A tyrosine stands out from a loop on the target, a RadC-like JAB domain-containing protein from Rathayibacter. It shares the binding site with a spread of hydrophobic side chains and a helix bearing lysine and arginine.

Target sequence: MTTERHHPLDPPESDTMTTLDHAAPAPHLDTPLLNAPLLNDRELRERVSSLIGPAYRRALWPIFLDRDGVQLPILYPVDGLPVHPDEEKTERIVAILAKAVAHQDVGSIAFALERPGRAFLGATDRVLARHLAAACHRRAIPLRALLLVHDEGVRVVAATEYAAATT

The binder is a nanobody, numbered sequentially along its chain, and starts as: QVKLQESGGGLVQPGESLTLSCAVSVRNAGFLIMGWYRQAPGKQREMVASIFGDLSPKYLDSVKGRFTVSRDNTKNTVKLQMNSLKPEDTAIYYCNAERIDWGGEYNYWGQGTQVTVSS

Here is the predicted structure of the unmutated complex.
């Protein structure tokens, strides 16, 4: 099947015609939807779909949640999701994110990996996911989830999809 | 390419106030964390005030209630209001900005501005 989504034209999965105060790609500002806890993977996926949409570029999106699962009002895409992941560079990124955890009431971080392509997690995606997860673990940052933002939308990535087969 | 330049330092008496300003050479440089550090002679550089995104600032305990950090989005500046200054606040004050970047250029420092509070 040829995907209809090689163009960055699709609206967010939210179908309300009214009153969300945020627009991609602006820094997120106060909206009533940000005050609701994201209690499960479906709600997290829907939030990411609403904020980022289907992929139109390569970017890493850290998503900060408080201890109740409420998204903090920070929208910060990191341009240039690498095609050749480098564990040292990934560690440096997570080290900067750890400063946020130390200075704020952050309970966990999720990452959305945005890149054009299919919903299939490729080898490069798996290496980057492993590097992100390992860096969070080394720094005692709770990793809430990894999500893949692809041509057709957003999906949650299970840890078994990128973990080494030693357990 | 990104440069940070501090201004507003000087010599003051205890109890007086100063406002430090940090000019950023590039608008919308995408900084995640901005703030102020200080270094007194013979001491390690320490964080004084930090802004993470749009969240409430964090402060070194010894300056809480006396110092206020803010961003001026219209002027592309970060300011540190220092009230009730004490001799132990004497230091070189540095503006700092950090962004996340796969290319490795993620941490920027200004040249520093001297603040001296006479004892």
């Amino acid at each position: 099947m040829t995907t209809e989504r090689h163009h960055p034209l699709d609206p967010p999965e939210s179908d309300t015609m009214t009153t969300l105060d945020h627009a991609a790609p602006a820094p997120h500002l106060d909206t009533p939807l940000l005050n609701a806890p994201l209690l499960n993977d479906r709600e997290l996926r829907e939030r990411v779909s609403s904020l980022i949409g289907p992929a139109y570029r390569r970017a890493l999106w850290p998503i900060f949640l408080d201890r109740d699962g409420v998204q903090l009002p920070i929208l910060y895409p990191v341009d240039g999701l690498p095609v050749h992941p480098d564990e040292e560079k990934t560690e440096r990124i997570v080290a900067i994110l750890a400063k946020a955890v130390a200075h704020q009431d952050v309970g966990s971080i999720a990452f959305a990996l945005e890149r054009p392509g299919r919903a299939f997690l490729g080898a490069t995606d798996r290496v980057l996911a492993r590097h992100l997860a390992a860096a969070c673990h080394r720094r005692a940052i709770p990793l809430r989830a990894l999500l893949l933002v692809h041509d057709e939308g957003v999906r949650v990535v299970a840890a078994t999809e990128y973990a080494a087969a030693t357990t | 390419q990104v440069k940070l330049q501090e201004s507003g330092g000087g010599l003051v008496q205890p109890g007086e106030s100063l406002t430090l300003s940090c000019a950023v050479s590039v608008r919308n440089a995408g900084f995640l964390i901005m703030g102020w550090y200080r270094q007194a002679p013979g001491k390690q550089r320490e964080m004084v005030a930090s802004i993470f995104g749009d969240l409430s600032p964090k402060y070194l305990d010894s300056v809480k209630g006396r110092f206020t950090v803010s961003r001026d989005n219209t002027k592309n500046t970060v300011k540190l209001q220092m009230n009730s200054l004490k001799p132990e606040d004497t230091a070189i004050y540095y503006c700092n900005a950090e962004r996340i970047d796969w290319g490795g250029e993620y941490n920027y420092w200004g040249q520093g501005t001297q603040v001296t509070v006479s004892s």

Structures and outcomes alike are computed rather than measured, with each change judged by how favorable its predicted interface looks.

At the outset, the binder's CDR1 lies against that tyrosine, Y76, while CDR2 covers target I74 and A100. CDR3 reaches between the target's loop around V78 and its helix around I93.

## Variant 1: positions 31, 55, 58 and 100

Changing F to L at position 31, L to Y at 55, K to E at 58 and I to M at 100 is predicted to be neutral. In a shifted pose, binder Y55 spreads over target L72, P73 and I74. Binder M100 keeps much of isoleucine's hydrophobic contact, trading target I93 for P62, but loses the backbone hydrogen bond to Y76. Gains and losses may cancel, and the starting design remains the incumbent.

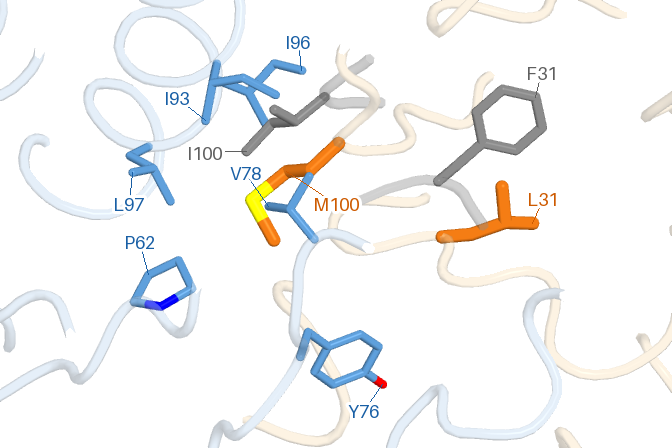
I to M at 100 and F to L at 31 near target Y76, V78 and I96, with old side chains gray, new ones orange and target residues blue. Here and below, any dashes link polar atoms that lie close in one sampled model; the discussion ignores those that don't recur across predictions.

## Variant 2: positions 32 and 55

With L to W at position 32 and L to V at 55, computed binding goes down. Binder L32 rests on target Y76 alone, whereas tryptophan also reaches P62, F64, I74, V78 and L97. Binder V55 keeps leucine's partners. The nanobody docks differently, however, so the large ring may gain its contacts at the expense of a better overall fit.

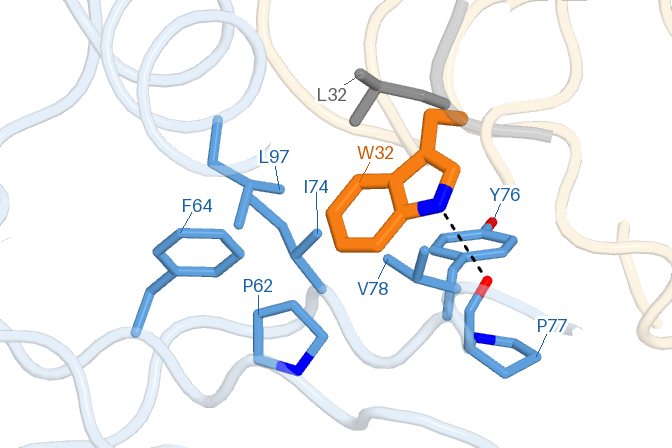
L to W at 32 among target F64, Y76 and L97, with the old binder laid onto the new pose.

## Variant 3: positions 30 and 102

G to V at position 30 with W to L at 102 is predicted to impair binding. Binder W102 fills a pocket between loop and helix. Leucine still touches target V78, P82 and I93 and adds K89, but gives up L60, G80, T90 and L128, suggesting it is too small. Binder position 30 also loses its backbone hydrogen bond to target Y76, so either change could contribute.

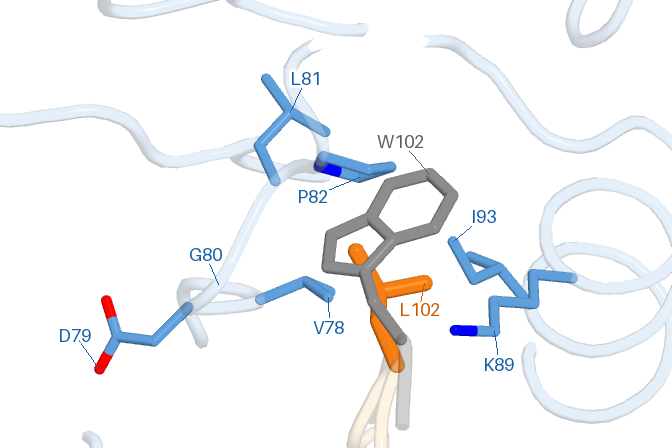
W to L at 102 beside target V78, P82, K89 and I93.

## Variant 4: position 55

On its own, L to V at position 55 leaves computed binding about level. The side chain stays on target I74 and exchanges Q104 for P73, so a smaller hydrophobe appears sufficient. This points to the tryptophan as the likelier problem in variant 2. The incumbent is still the starting design.

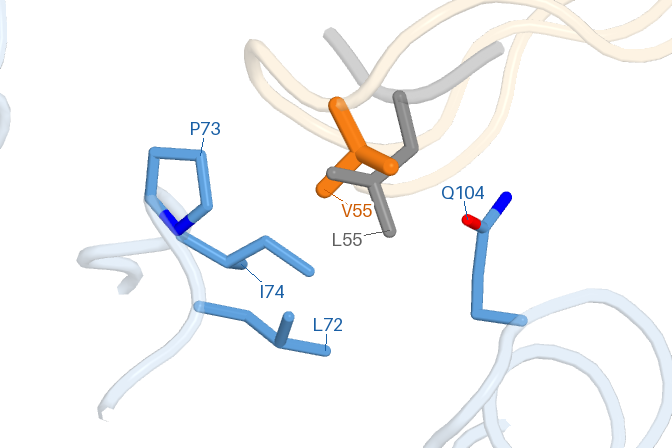
L to V at 55 beside target P73, I74 and Q104.

## Variant 5: positions 58 and 100

After K to N at position 58 and I to L at 100, the modelled interaction gets stronger. Binder N58 stays against target H103, and binder L100 keeps target V78, I93, I96 and L97 while releasing Y76. Binder W102 gains hydrogen bonds to the target's G80 backbone and R92. Leucine's different branching may let CDR3 settle better, though neither change is tested alone. Both enter the incumbent.

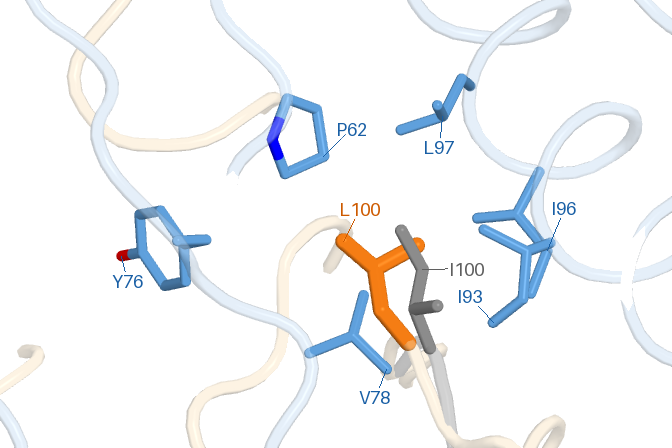
I to L at 100 among target V78, I93, I96 and L97.

## Variant 6: position 52

F to V at position 52 is predicted to boost binding. Valine keeps target I74 and A100 but lacks the ring's contacts with F64 and Q104. Meanwhile, binder L32 and I33 reach target A100, and binder N58 hydrogen-bonds to target H103. Removing bulk seems to let these neighbors approach more closely. The valine is carried forward.

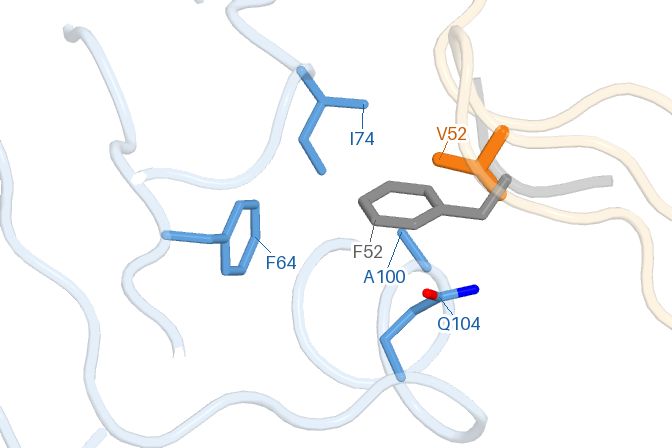
F to V at 52 among target F64, I74, A100 and Q104.

## Variant 7: positions 56, 58, 100 and 106

Combining S to A at position 56, N to S at 58, L to S at 100 and Y to D at 106 weakens the modelled interaction. Binder S100 cannot reach target I96 and L97, and binder S58 loses the hydrogen bond to target H103. Binder D106 forms a salt bridge with target R92, which apparently does not repay the lost packing and the loss of CDR3 backbone bonds to that arginine.

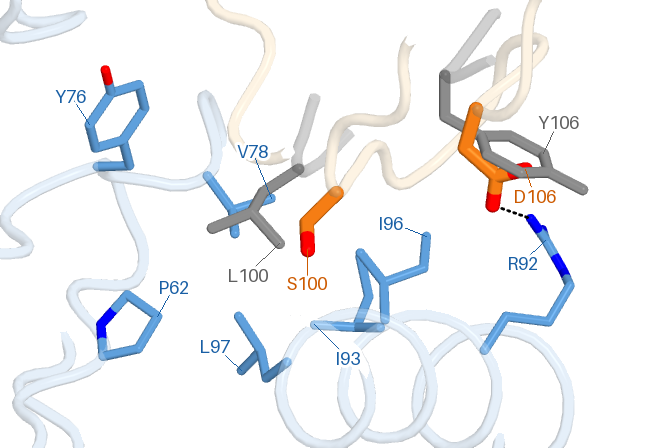
L to S at 100 and Y to D at 106 near target R92, I96 and L97.

## Variant 8: positions 54, 100, 102 and 103

D to Y at position 54, L to Y at 100, W to L at 102 and G to E at 103 together send computed binding sharply down. Binder Y100 loses target V78, I93 and L97, while binder L102 leaves much of the pocket and cannot donate tryptophan's hydrogen bond to target G80. The pose shifts, making salt bridges to target K89 and R92 and breaking the one to K99. Lost hydrophobic anchoring is a plausible cause.

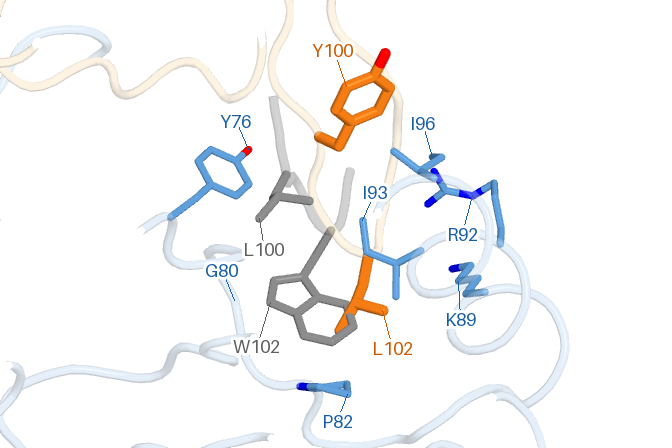
W to L at 102 and L to Y at 100 near target Y76, P82, I93 and I96.

## Variant 9: positions 31 and 101

F to D at position 31 with D to E at 101 is predicted to be strongly deleterious. Binder position 101 loses its backbone hydrogen bond to target R92, while position 31 only grazes target Y76 before and after. These modest differences do not explain so large a drop.

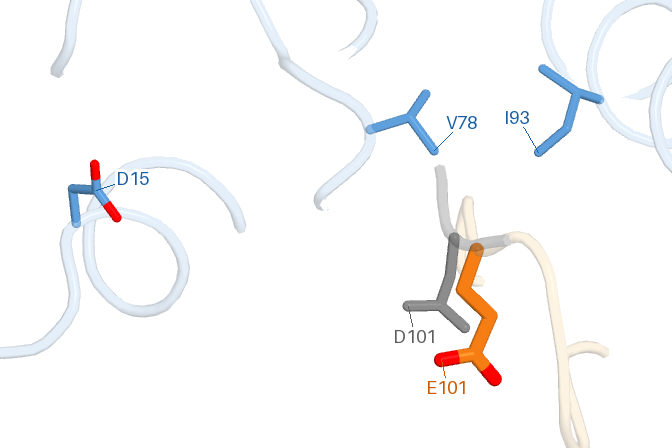
D to E at 101 with target D15, V78 and I93.

## Variant 10: positions 30, 53, 56 and 106

G to D at position 30, G to S at 53, S to L at 56 and Y to Q at 106 are jointly predicted to improve binding. Where glycine hardly made contact, binder S53 meets target I74 and hydrogen-bonds to Y76. Binder L56 spans target I74 and H103, and the backbone of neighboring P57 bonds to that histidine.

Binder Q106 keeps tyrosine's contacts with target R92 and I96 and adds a hydrogen bond to the arginine, while binder D30 stays peripheral. The benefit may be shared, and all four changes join the incumbent.

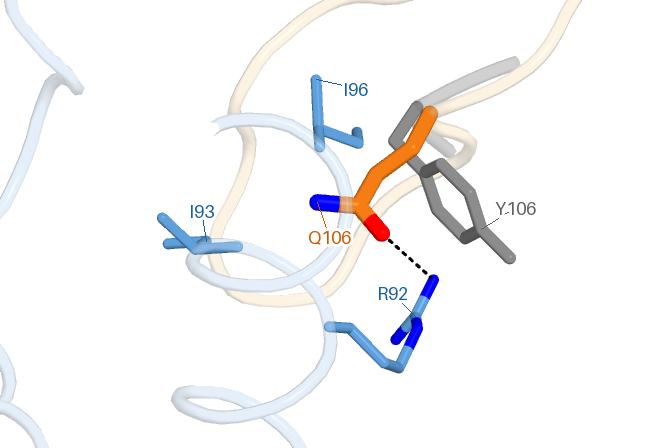
Y to Q at 106 beside target R92, I93 and I96.

## Variant 11: positions 31, 55, 56 and 99

With F to Y at position 31, L to M at 55, L to P at 56 and R to Y at 99, the modelled interaction gets much weaker. The nanobody adopts another pose, with its new tyrosines on target P77 and D79. Binder P56 loses leucine's hold on target I74 and H103. Proline's constrained backbone may distort CDR2, although its effect is not isolated.

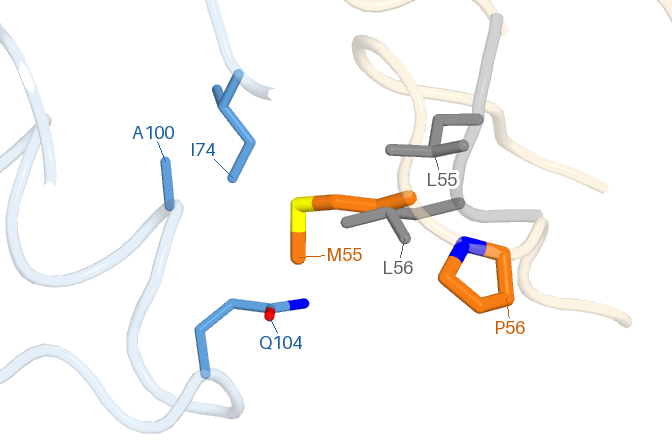
L to M at 55 and L to P at 56 near target I74, A100 and Q104, with the old binder laid onto the new pose.

## Variant 12: position 32

L to I at position 32 is predicted to diminish binding. Isoleucine stays on target Y76 and adds a backbone hydrogen bond there, but no longer reaches F64. Binder S53 also loses its hold on target I74 and Y76. Branching nearer the backbone seems to disturb how CDR1 and CDR2 share the tyrosine.

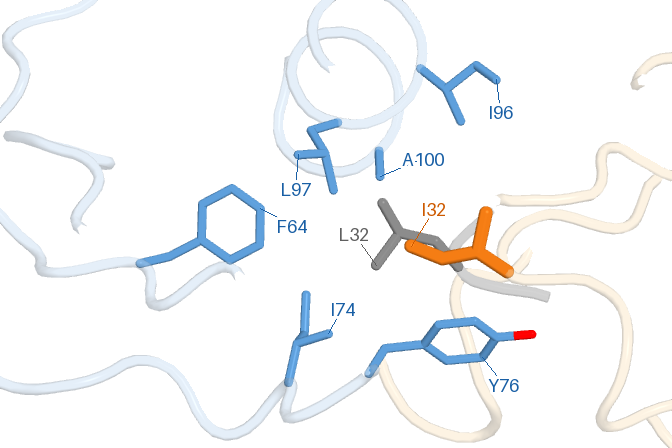
L to I at 32 beside target F64, I74 and Y76.

## Variant 13: position 102

W to E at position 102 makes computed binding fall steeply. In a shifted pose, glutamate keeps target G80 and P82 and bonds backbone to backbone with D79, but abandons L60, V78, T90, I93 and L128. A carboxylate is costly to bury, which probably explains why it leaves this largely nonpolar pocket unfilled.

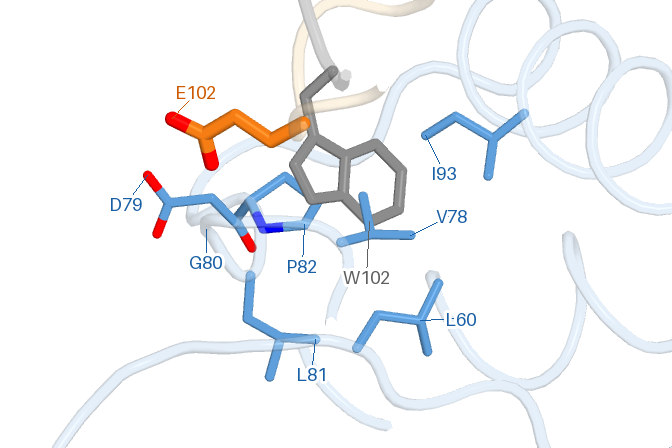
W to E at 102 near target L60, V78, P82 and I93.

## Variant 14: position 57

P to T at position 57 is predicted to impair binding severely. The backbone hydrogen bond to target H103 disappears, and threonine merely brushes Q104. Binder L32 also loses target F64, and binder S53 its bond to target Y76. Proline's rigidity may hold CDR2 in a shape that supports contacts well beyond its own.

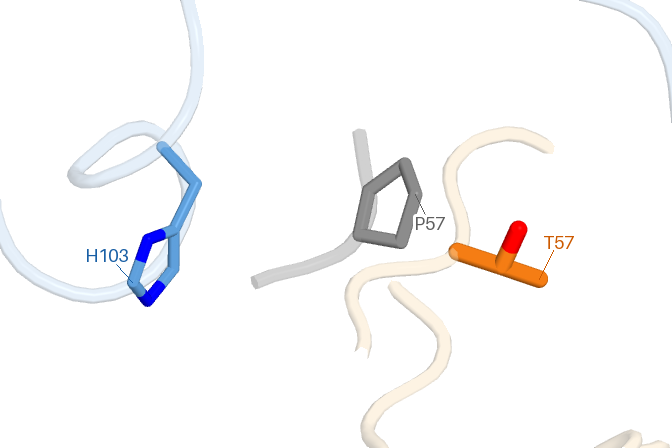
P to T at 57 beside target H103.

## Variant 15: positions 98 and 100

Changing E to D at position 98 and L to N at 100 lowers computed binding. Binder D98 preserves the salt bridge to target K99, whereas binder N100 keeps target I96 but loses V78 and L97, and the pose shifts. A polar amide facing this hydrophobic patch is the likelier cause, though the shorter acid may contribute.

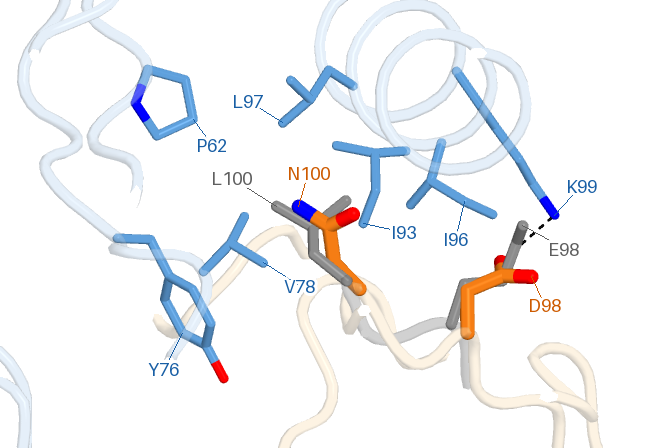
L to N at 100 and E to D at 98 near target V78, I96, L97 and K99.

## Variant 16: position 55

L to K at position 55 gives a weaker modelled interaction. Lysine touches target P73 but loses I74, and binder S53 loses that isoleucine too, along with its bond to target Y76. Valine and tyrosine both kept the I74 contact in neutral variants, suggesting that covering it matters more than exact size.

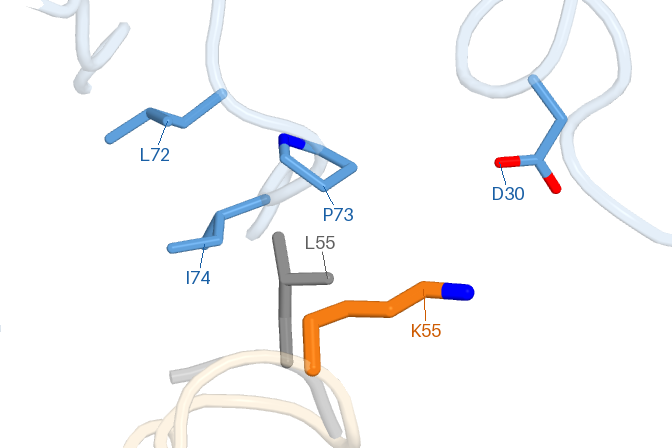
L to K at 55 near target D30, L72, P73 and I74.

## The resulting design

The best design is variant 10, whose predicted binding is far stronger than that of the start. It carries D30, V52, S53, L56, N58, L100 and Q106.

Its sequence is: QVKLQESGGGLVQPGESLTLSCAVSVRNADFLIMGWYRQAPGKQREMVASIVSDLLPNYLDSVKGRFTVSRDNTKNTVKLQMNSLKPEDTAIYYCNAERLDWGGEQNYWGQGTQVTVSS

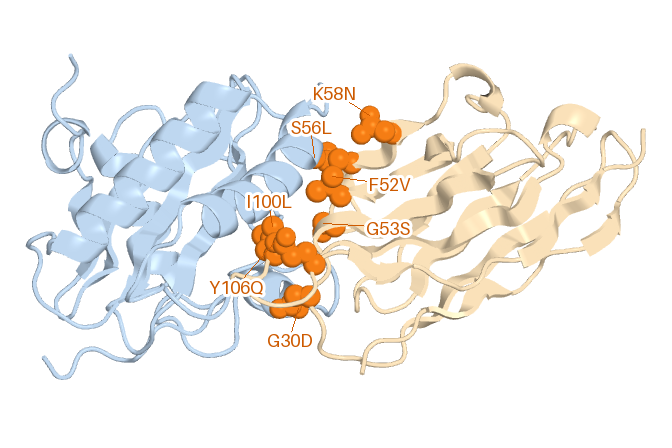
The whole final complex, with the target pale blue, the binder pale orange and side chains that differ from the start as orange spheres.

## What this target wants

The predictions favor a hydrophobic anchor in CDR3. Tryptophan at binder position 102 fills the pocket lined by target L60, P82, I93 and L128 and bonds to the G80 backbone. Position 100 suits an aliphatic side chain such as leucine against target V78, I96 and L97. Polar partners flank this core, with binder E98 meeting target K99 and binder Q106 meeting target R92.

Around target I74 and Y76, the favored binder has leucine at 32, a compact valine at 52, a hydrogen-bonding serine at 53 and hydrophobic side chains at 55 and 56, followed by proline at 57 beside target H103. Support for positions 53, 56, 98, 100 and 106 comes only from contacts and combined changes, so it is less certain.

The predictions argue against glutamate at 102, lysine at 55, isoleucine or tryptophan at 32, threonine at 57 and, more tentatively, polar residues at 100, proline at 56 and the pairing of aspartate at 31 with glutamate at 101. They also disfavor giving up hydrophobic packing in exchange for new salt bridges to the target's helix.